# Designing a minibinder against Perkinsus olseni chitinase

The target is a chitinase from Perkinsus olseni, possibly a single domain of it.

Target sequence: MKECFEAIKELKLVSGFRVEAAALGSIADLNFVDLAPSDPDFITDCYAKRAINNATLAGVKKETIVLGISVSAYPRVQGYSTAILDYHADPKGDGVIKLSGGNIYFNSQKRATDKLLLAERFGLHGIYLWGGFFFFQDLLPWDKRSLFYALARRA

Starting binder, 71 residues: MRIKSMILDLIRKILILNFEDDDGKPRTVEIPISDVERILENGNSVKMFITSDGILIFEFPDGSKLEYKLN

Co-folded model of the target and the binder:
């Protein structure tokens, strides 16, 4: 069982930036908080809660936060489509592929859905699905195993 | 078309898709979440095309359509 420690002994700002949310030239003060695959625990709720908390402590309003769910895996040369198609990982599993040479960690449908629920509970603006080293590494949107499918139907 | 990213806007209840059309032109479309479920349920049976006026059309097997302006 992983345990989330919210103790703020040392505040680290998670990156965020302004982007236009609407294509027709309106300026939206949305702050994208990316759950980057730089650490095996990037798929956990604890990691997401720390990222959100760090942003709010730095003055970012929660309702402006768009929480970024990566389609890349850790290590980064792998992605969601590789996990499902090549490693036959369970889309509804815990997002871990156990290998003798080291584990692969990825946002399964379960992990991504957990983040959507977290965003709803905290009143965030939304979530977004991003990443991929050379291309967007999700399955086709109508594939029931895709991250797109799970997130779009849950919302 | 090639999907580049998706944003699920929980406030406006819309899905925002960023993609490149068949000519490689960047496009954005906003689809109500309520419509997304119908599109996904019909899967490959849905015909999807973009008019010369920049309208994305989803044509369902029963002949009904959903239409969205591209940006």
């Amino acid at each position: 069982m992983k345990e989330c420690f919210e103790a703020i002994k040392e505040l680290k700002l998670v990156s965020g930036f302004r982007v236009e949310a609407a294509a027709l030239g309106s300026i939206a003060d949305l702050n994208f908080v990316d759950l980057a695959p730089s650490d095996p625990d990037f798929i956990t709720d604890c990691y997401a809660k720390r990222a959100i908390n760090n942003a709010t402590l730095a003055g970012v309003k929660k309702e402006t936060i768009v929480l970024g769910i990566s389609v890349s895996a850790y290590p980064r040369v792998q992605g969601y489509s590789t996990a499902i198609l090549d490693y036959h990982a369970d889309p509804k599993g815990d997002g871990v592929i156990k290998l003798s040479g080291g584990n692969i960690y990825f946002n399964s449908q379960k992990r991504a859905t957990d983040k959507l629920l977290l965003a709803e509970r905290f009143g965030l603006h939304g979530i977004y699905l991003w990443g991929g080293f050379f291309f967007f590494q999700d399955l086709l949107p109508w594939d029931k195993r895709s991250l797109f499918y799970a997130l779009a139907r849950r919302a | 078309m090639r999907i580049k990213s998706m944003i699920l806007d929980l406030i406006r209840k819309i899905l925002i898709l960023n993609f490149e059309d068949d000519d490689g032109k960047p496009r954005t479309v906003e689809i109500p979440i309520s419509d997304v479920e119908r599109i996904l349920e019909n899967g490959n049976s849905v015909k999807m095309f973009i008019t010369s006026d920049g309208i994305l059309i989803f044509e369902f097997p029963d002949g009904s359509k959903l239409e969205y302006k591209l940006n």

Every structure here is computed, and every verdict on binding comes from a prediction about the interface, not a measurement.

The binder lays its first strand along the target, with M6, I8's starting counterpart L8, and the following loop's L10 forming backbone hydrogen bonds to target L129, I127 and H125, respectively. Its second strand and first helix lean on the target's far end, from W142 to A155. Each trial alters the template, meaning the best design so far. Substituted residues always belong to the binder, and their partners to the target.

Trial 1. E41->D shortens an acidic helix residue that has no steady target contact. The predicted complex is about equally stable. D41 forms a salt bridge with target R153, but this brings no clear benefit, and the template stays.

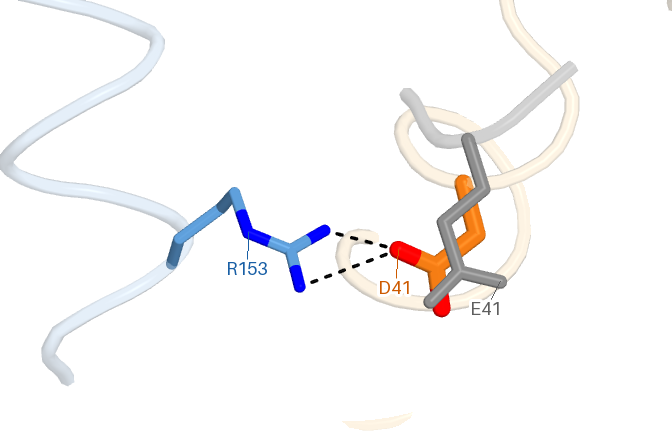
E41->D beside target R153, with the old side chain gray, the new one orange and target residues blue. Dashes in these pictures mark polar contacts in a single prediction; the discussion ignores those that don't recur across predictions.

Trial 2. I7->Y replaces a first-strand residue that packs against target F32 and Y128. The change may render the binder far less potent, according to the prediction. No reliable docked arrangement emerges, perhaps because the space between these aromatics cannot take another ring.

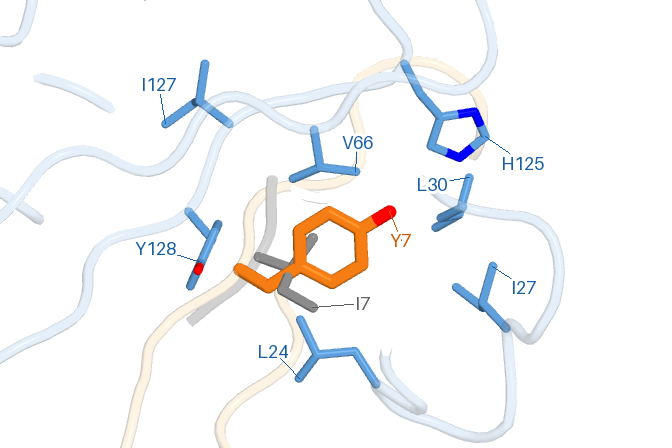
I7->Y with target L24, I27, L30 and Y128.

Trial 3. D9->N removes the charge from a strand residue that touches and hydrogen-bonds to target H125. The expectation is that this weakens binding. N9 keeps both interactions, while binder L40 leaves target F148 and binder M48 meets W142. A carboxylate may simply partner histidine better than an amide does.

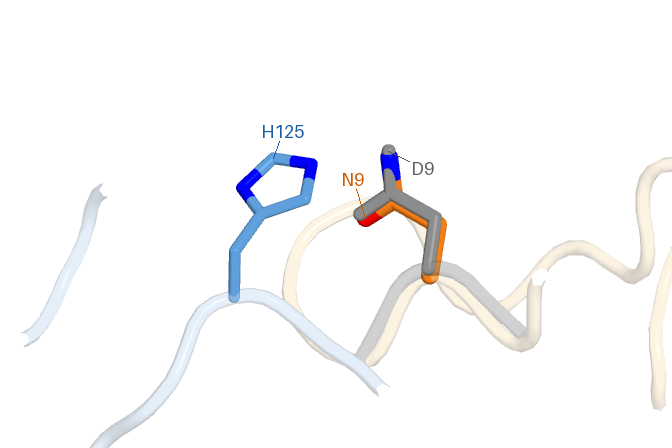
D9->N beside target H125.

Trial 4. The binder is altered by L10->I, at the loop residue nestled against target L116, A119, E120 and G126. Its predicted grip loosens. I10 keeps the same partners and the backbone bond to H125, so the contacts do not explain the loss; branching nearer the backbone may fit less comfortably.

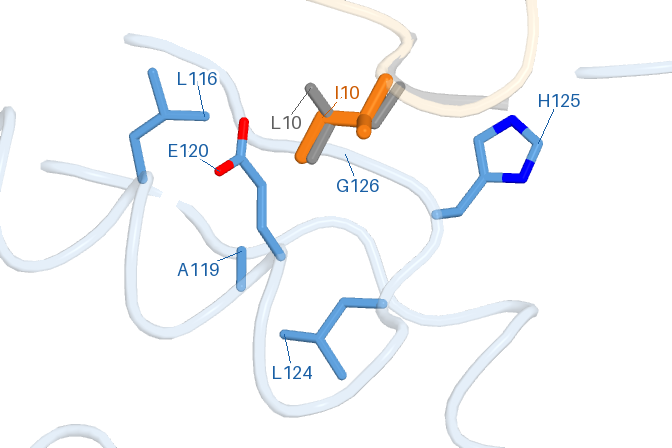
L10->I with target L116, A119, E120 and G126.

Trial 5. L17->M changes a second-strand residue that only grazes target F148. The modelled complex is much less stable, with no dependable placement of the binder. So slight a contact hardly accounts for this, and leucine may instead support the binder's own fold.

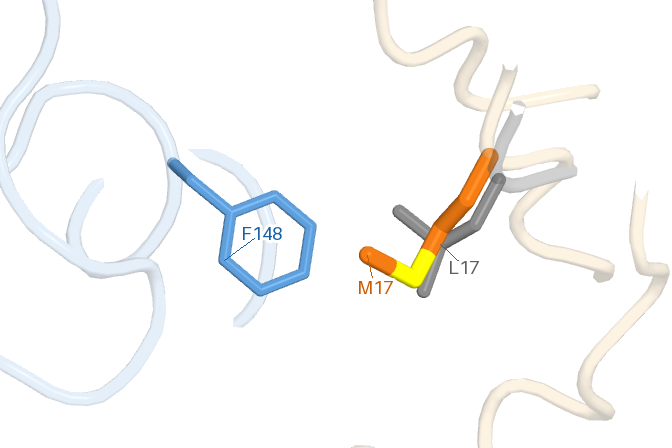
L17->M near target F148.

Trial 6. L8->E puts an acid where leucine packs against target L116, I127 and A155. The binder is predicted to be about equally potent, so the template stays. E8 retains the packing and backbone bond with I127 but loses the other partners. Elsewhere, binder I16 reaches target L24 and N44 releases W142. The surviving strand pairing may explain the tolerance.

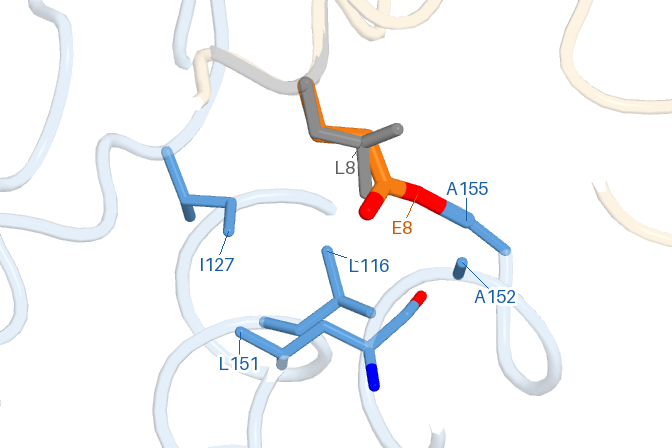
L8->E with target L116, I127 and A155.

Trial 7. L10->Q puts an amide against target L116, A119, E120 and G126. Computed binding weakens sharply, and the binder finds no convincing position. This largely nonpolar patch probably cannot repay the cost of stripping water from glutamine.

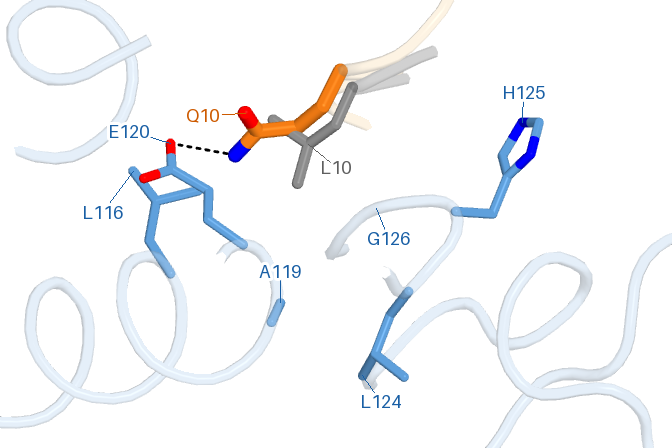
L10->Q with target L116, A119, E120 and G126.

Trial 8. K4->I/L10->Y/N44->W changes a lysine that brushes target F136, the leucine against L116 and A119, and a loop asparagine hydrogen-bonded to W142. The predicted grip loosens greatly, and the docking becomes uncertain. Tyrosine may crowd the site leucine occupies, although the three effects cannot be separated.

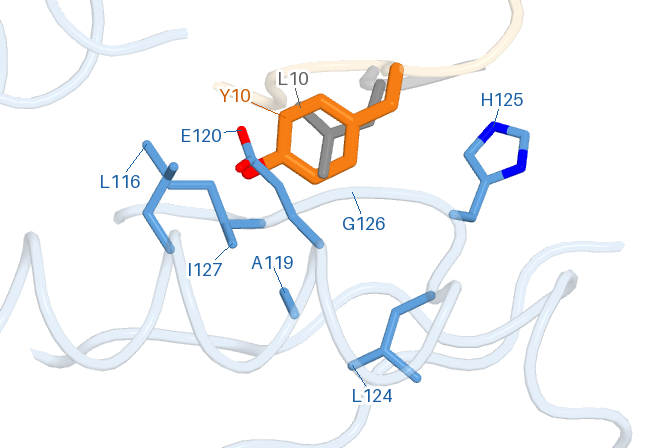
L10->Y with target L116, A119, E120 and H125.

Trial 9. L17->R brings charge to the position skimming target F148. The predicted complex is less stable, again without a trustworthy arrangement. Since methionine suffers too, and more so, leucine's shape may matter more here than being uncharged.

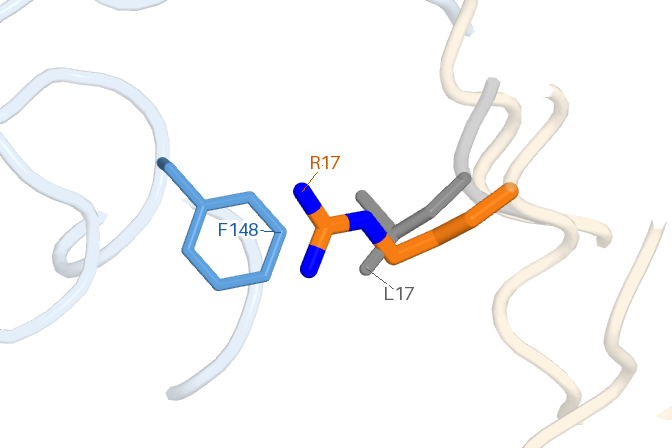
L17->R near target F148.

Trial 10. L8->V/V36->Y/N44->G alters the leucine against target L116, I127 and A155, a helix valine just reaching A152, and the asparagine bonded to W142. Together they lower predicted potency. Y36 packs against A152, but V8 keeps only I127 and G44 has no steady partner. Binder L40 also leaves F148 as M48 meets W142. The losses may outweigh the gains, with no single cause isolated.

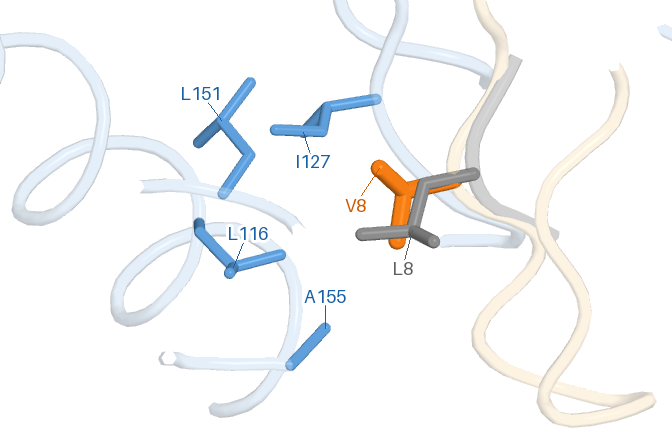
L8->V with target L116, I127, L151 and A155.

Trial 11. E37->K reverses the charge of a helix residue salt-bridged to target R153. The expectation is that this strengthens binding, and it becomes the template. K37 packs against R153 and hydrogen-bonds to the backbone of A155, while binder N44 loses its bond to W142. A155 ends the modelled chain, so lysine may suit its terminal carboxylate, an advantage that might not survive in a longer protein.

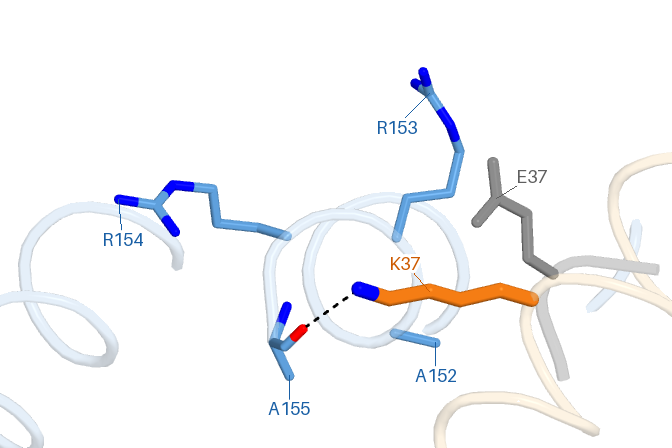
E37->K with target R153 and A155.

Trial 12. L10->V shrinks the loop residue, which in this template touches target L116, A119 and G126. The modelled grip loosens greatly. V10 keeps G126 and the backbone bond to H125 and touches E120, but loses L116 and A119. Valine seems too short to reach them.

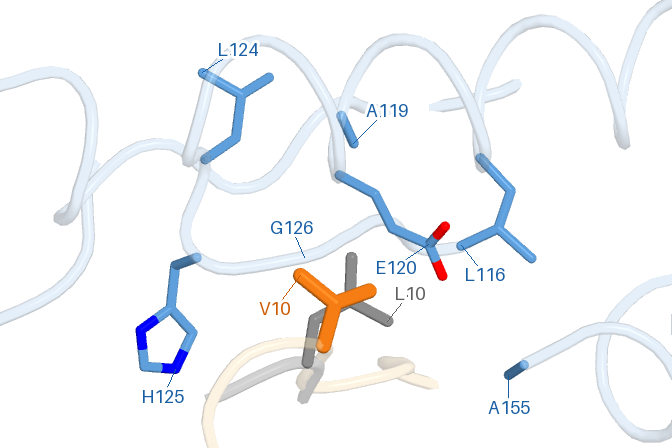
L10->V with target L116, A119, E120 and G126.

Trial 13. S5->N/I11->K/K13->R changes two strand residues without steady contacts and a loop isoleucine resting on target H125. The predicted complex is more stable, and all three carry forward. N5 packs against Y128, K11 keeps H125 and hydrogen-bonds to the backbone of G123, and R13 bonds to the backbone of A155. Long basic side chains suit exposed backbone oxygens, though the credit belongs to the set.

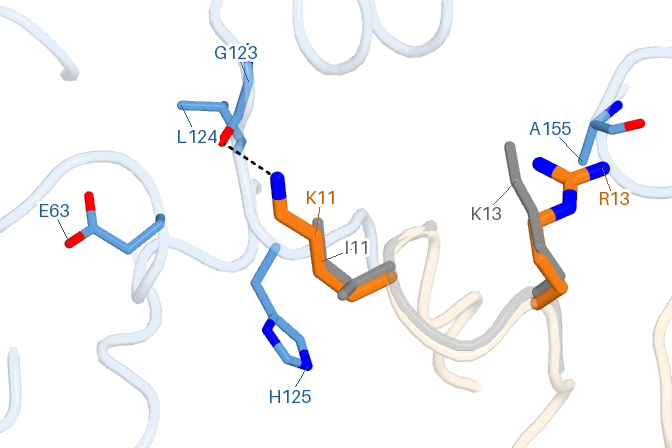
I11->K and K13->R with target G123, H125 and A155.

Trial 14. L8->I reshapes the strand residue now packed against target I127 and L151. Predicted potency rises, making this the template. I8 keeps those partners and its backbone bond and adds A155, while binder M6 gains L151 and L10 regains E120. Isoleucine favors strands and may seat this stretch more snugly, although trial 6 shows that a hydrophobic residue is not essential here.

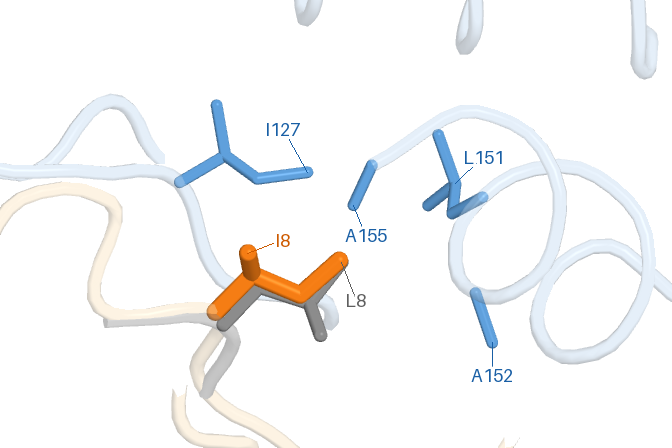
L8->I with target I127, L151 and A155.

Trial 15. M6->W enlarges a residue that pairs with the backbone of target L129 and packs against L129, F148 and L151. Expected binding is about unchanged, and the template stays. W6 adds Y128 but loses L151 and the backbone bond. Binder I3 leaves F136 and P141, K11 reaches target E63, and R13 trades A155 for a salt bridge with E120. These gains and losses appear to cancel.

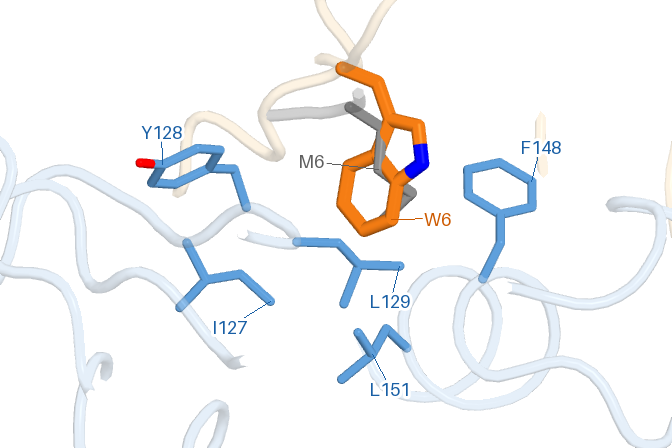
M6->W with target Y128, L129, F148 and L151.

Trial 16. I8->V/L15->S/L40->V trims residues that pack, respectively, against target I127, L151 and A155, against F148, and against Y149. The predicted grip loosens greatly. V8 keeps only I127, S15 loses F148, and V40 still touches Y149. Binder M6 leaves L151 and M48 meets W142. Thinner hydrophobic cover over the target's last helix is a plausible shared cause.

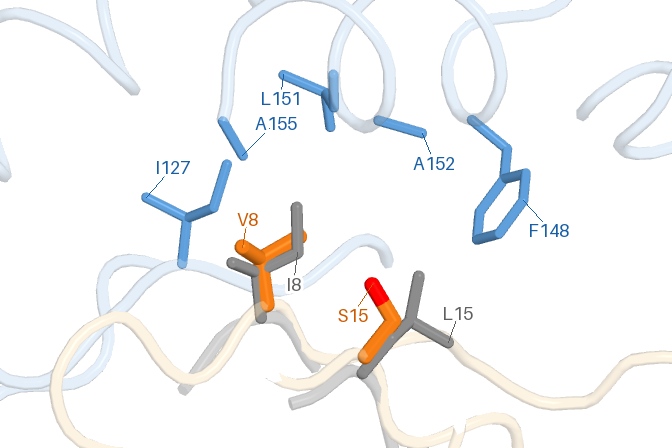
I8->V and L15->S with target I127, F148, L151 and A155.

Trial 17. N5->S/L10->R/L40->V changes the asparagine now resting on target W130, the leucine against L116 and A119, and the leucine on Y149. The modelled complex is much less stable. S5 only brushes L129 and F136, and R10 abandons L116 and A119 while hydrogen-bonding to the backbone of L124. V40 adds F148, and binder E41 forms a salt bridge with R153. The lost packing at position 10 is a likely contributor, but is not isolated.

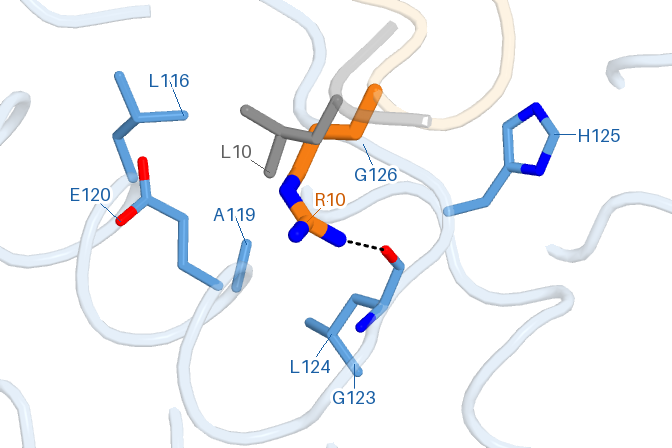
L10->R with target L116, A119, E120 and L124.

Trial 18. N5->V/I7->V/L40->D alters residues lying on target W130, on F32 and Y128, and on Y149. Predicted potency falls steeply. V5 keeps W130, V7 swaps target F32 for L24, D40 stays on Y149, and binder I3 loses F136. An acid against an aromatic face and a smaller residue at position 7 could each be costly.

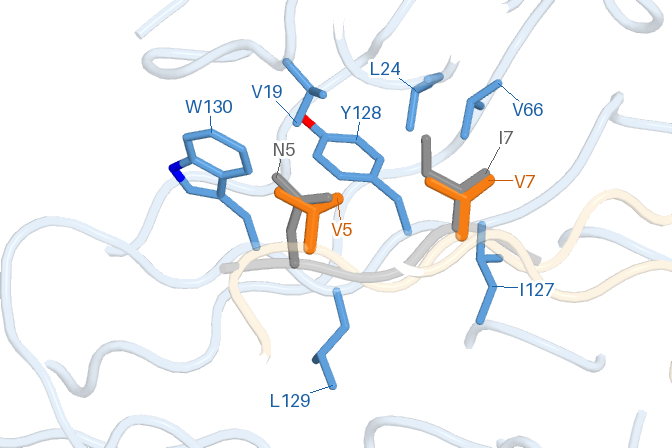
I7->V and N5->V with target L24, Y128 and W130.

Trial 19. M6->Y/D9->Y/R13->M replaces the methionine against target L129, F148 and L151, along with the hydrogen-bond partners of H125 and A155. Computed binding weakens sharply. Y6 trades L151 for F136 and bonds to the backbone of F148. Y9 packs against target L30 and H125 without a hydrogen bond, and M13 merely grazes A155. The lost polar links may matter more than the added rings.

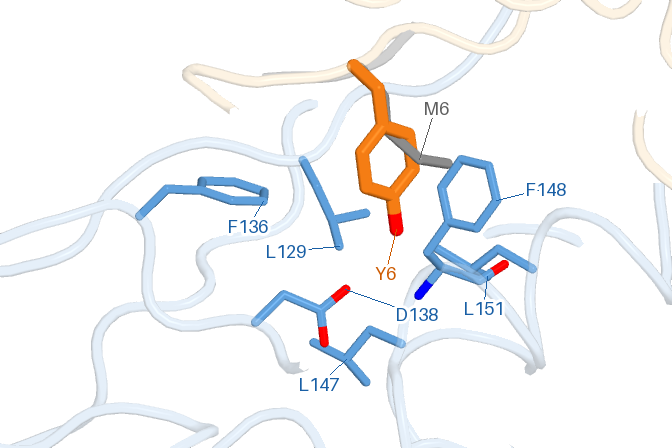
M6->Y with target L129, F136, F148 and L151.

The best design overall comes from trial 14 and carries S5->N/L8->I/I11->K/K13->R/E37->K. It is predicted to bind far better than the start, with a confidently modelled interface.

Final sequence: MRIKNMIIDLKRRILILNFEDDDGKPRTVEIPISDVKRILENGNSVKMFITSDGILIFEFPDGSKLEYKLN

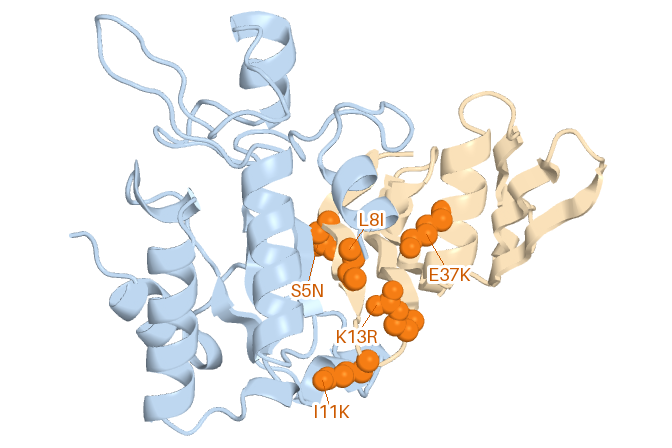
The final complex, with the target pale blue, the binder pale orange and side chains that differ from the start as orange spheres.

The predictions favor a binder whose positions 6, 8 and 10 pair with the backbone of target L129, I127 and H125. Position 10 wants leucine against L116 and A119, and every replacement tried, alone or in combination, fares worse. Isoleucine suits position 7, against target F32 and Y128, and does best at the more forgiving position 8. Position 6 accepts methionine or tryptophan, and position 9 prefers aspartate beside H125.

Around this core, the predictions favor lysine at 37 and, as a set, asparagine at 5 with basic residues at 11 and 13 reaching the target backbone at G123 and A155. They support keeping leucine at 17 and, on evidence only from combined substitutions, at 15 and 40 over F148 and Y149. Avoid tyrosine at 7, trimming several hydrophobic contacts at once, and assuming that a salt bridge to R153 improves the design.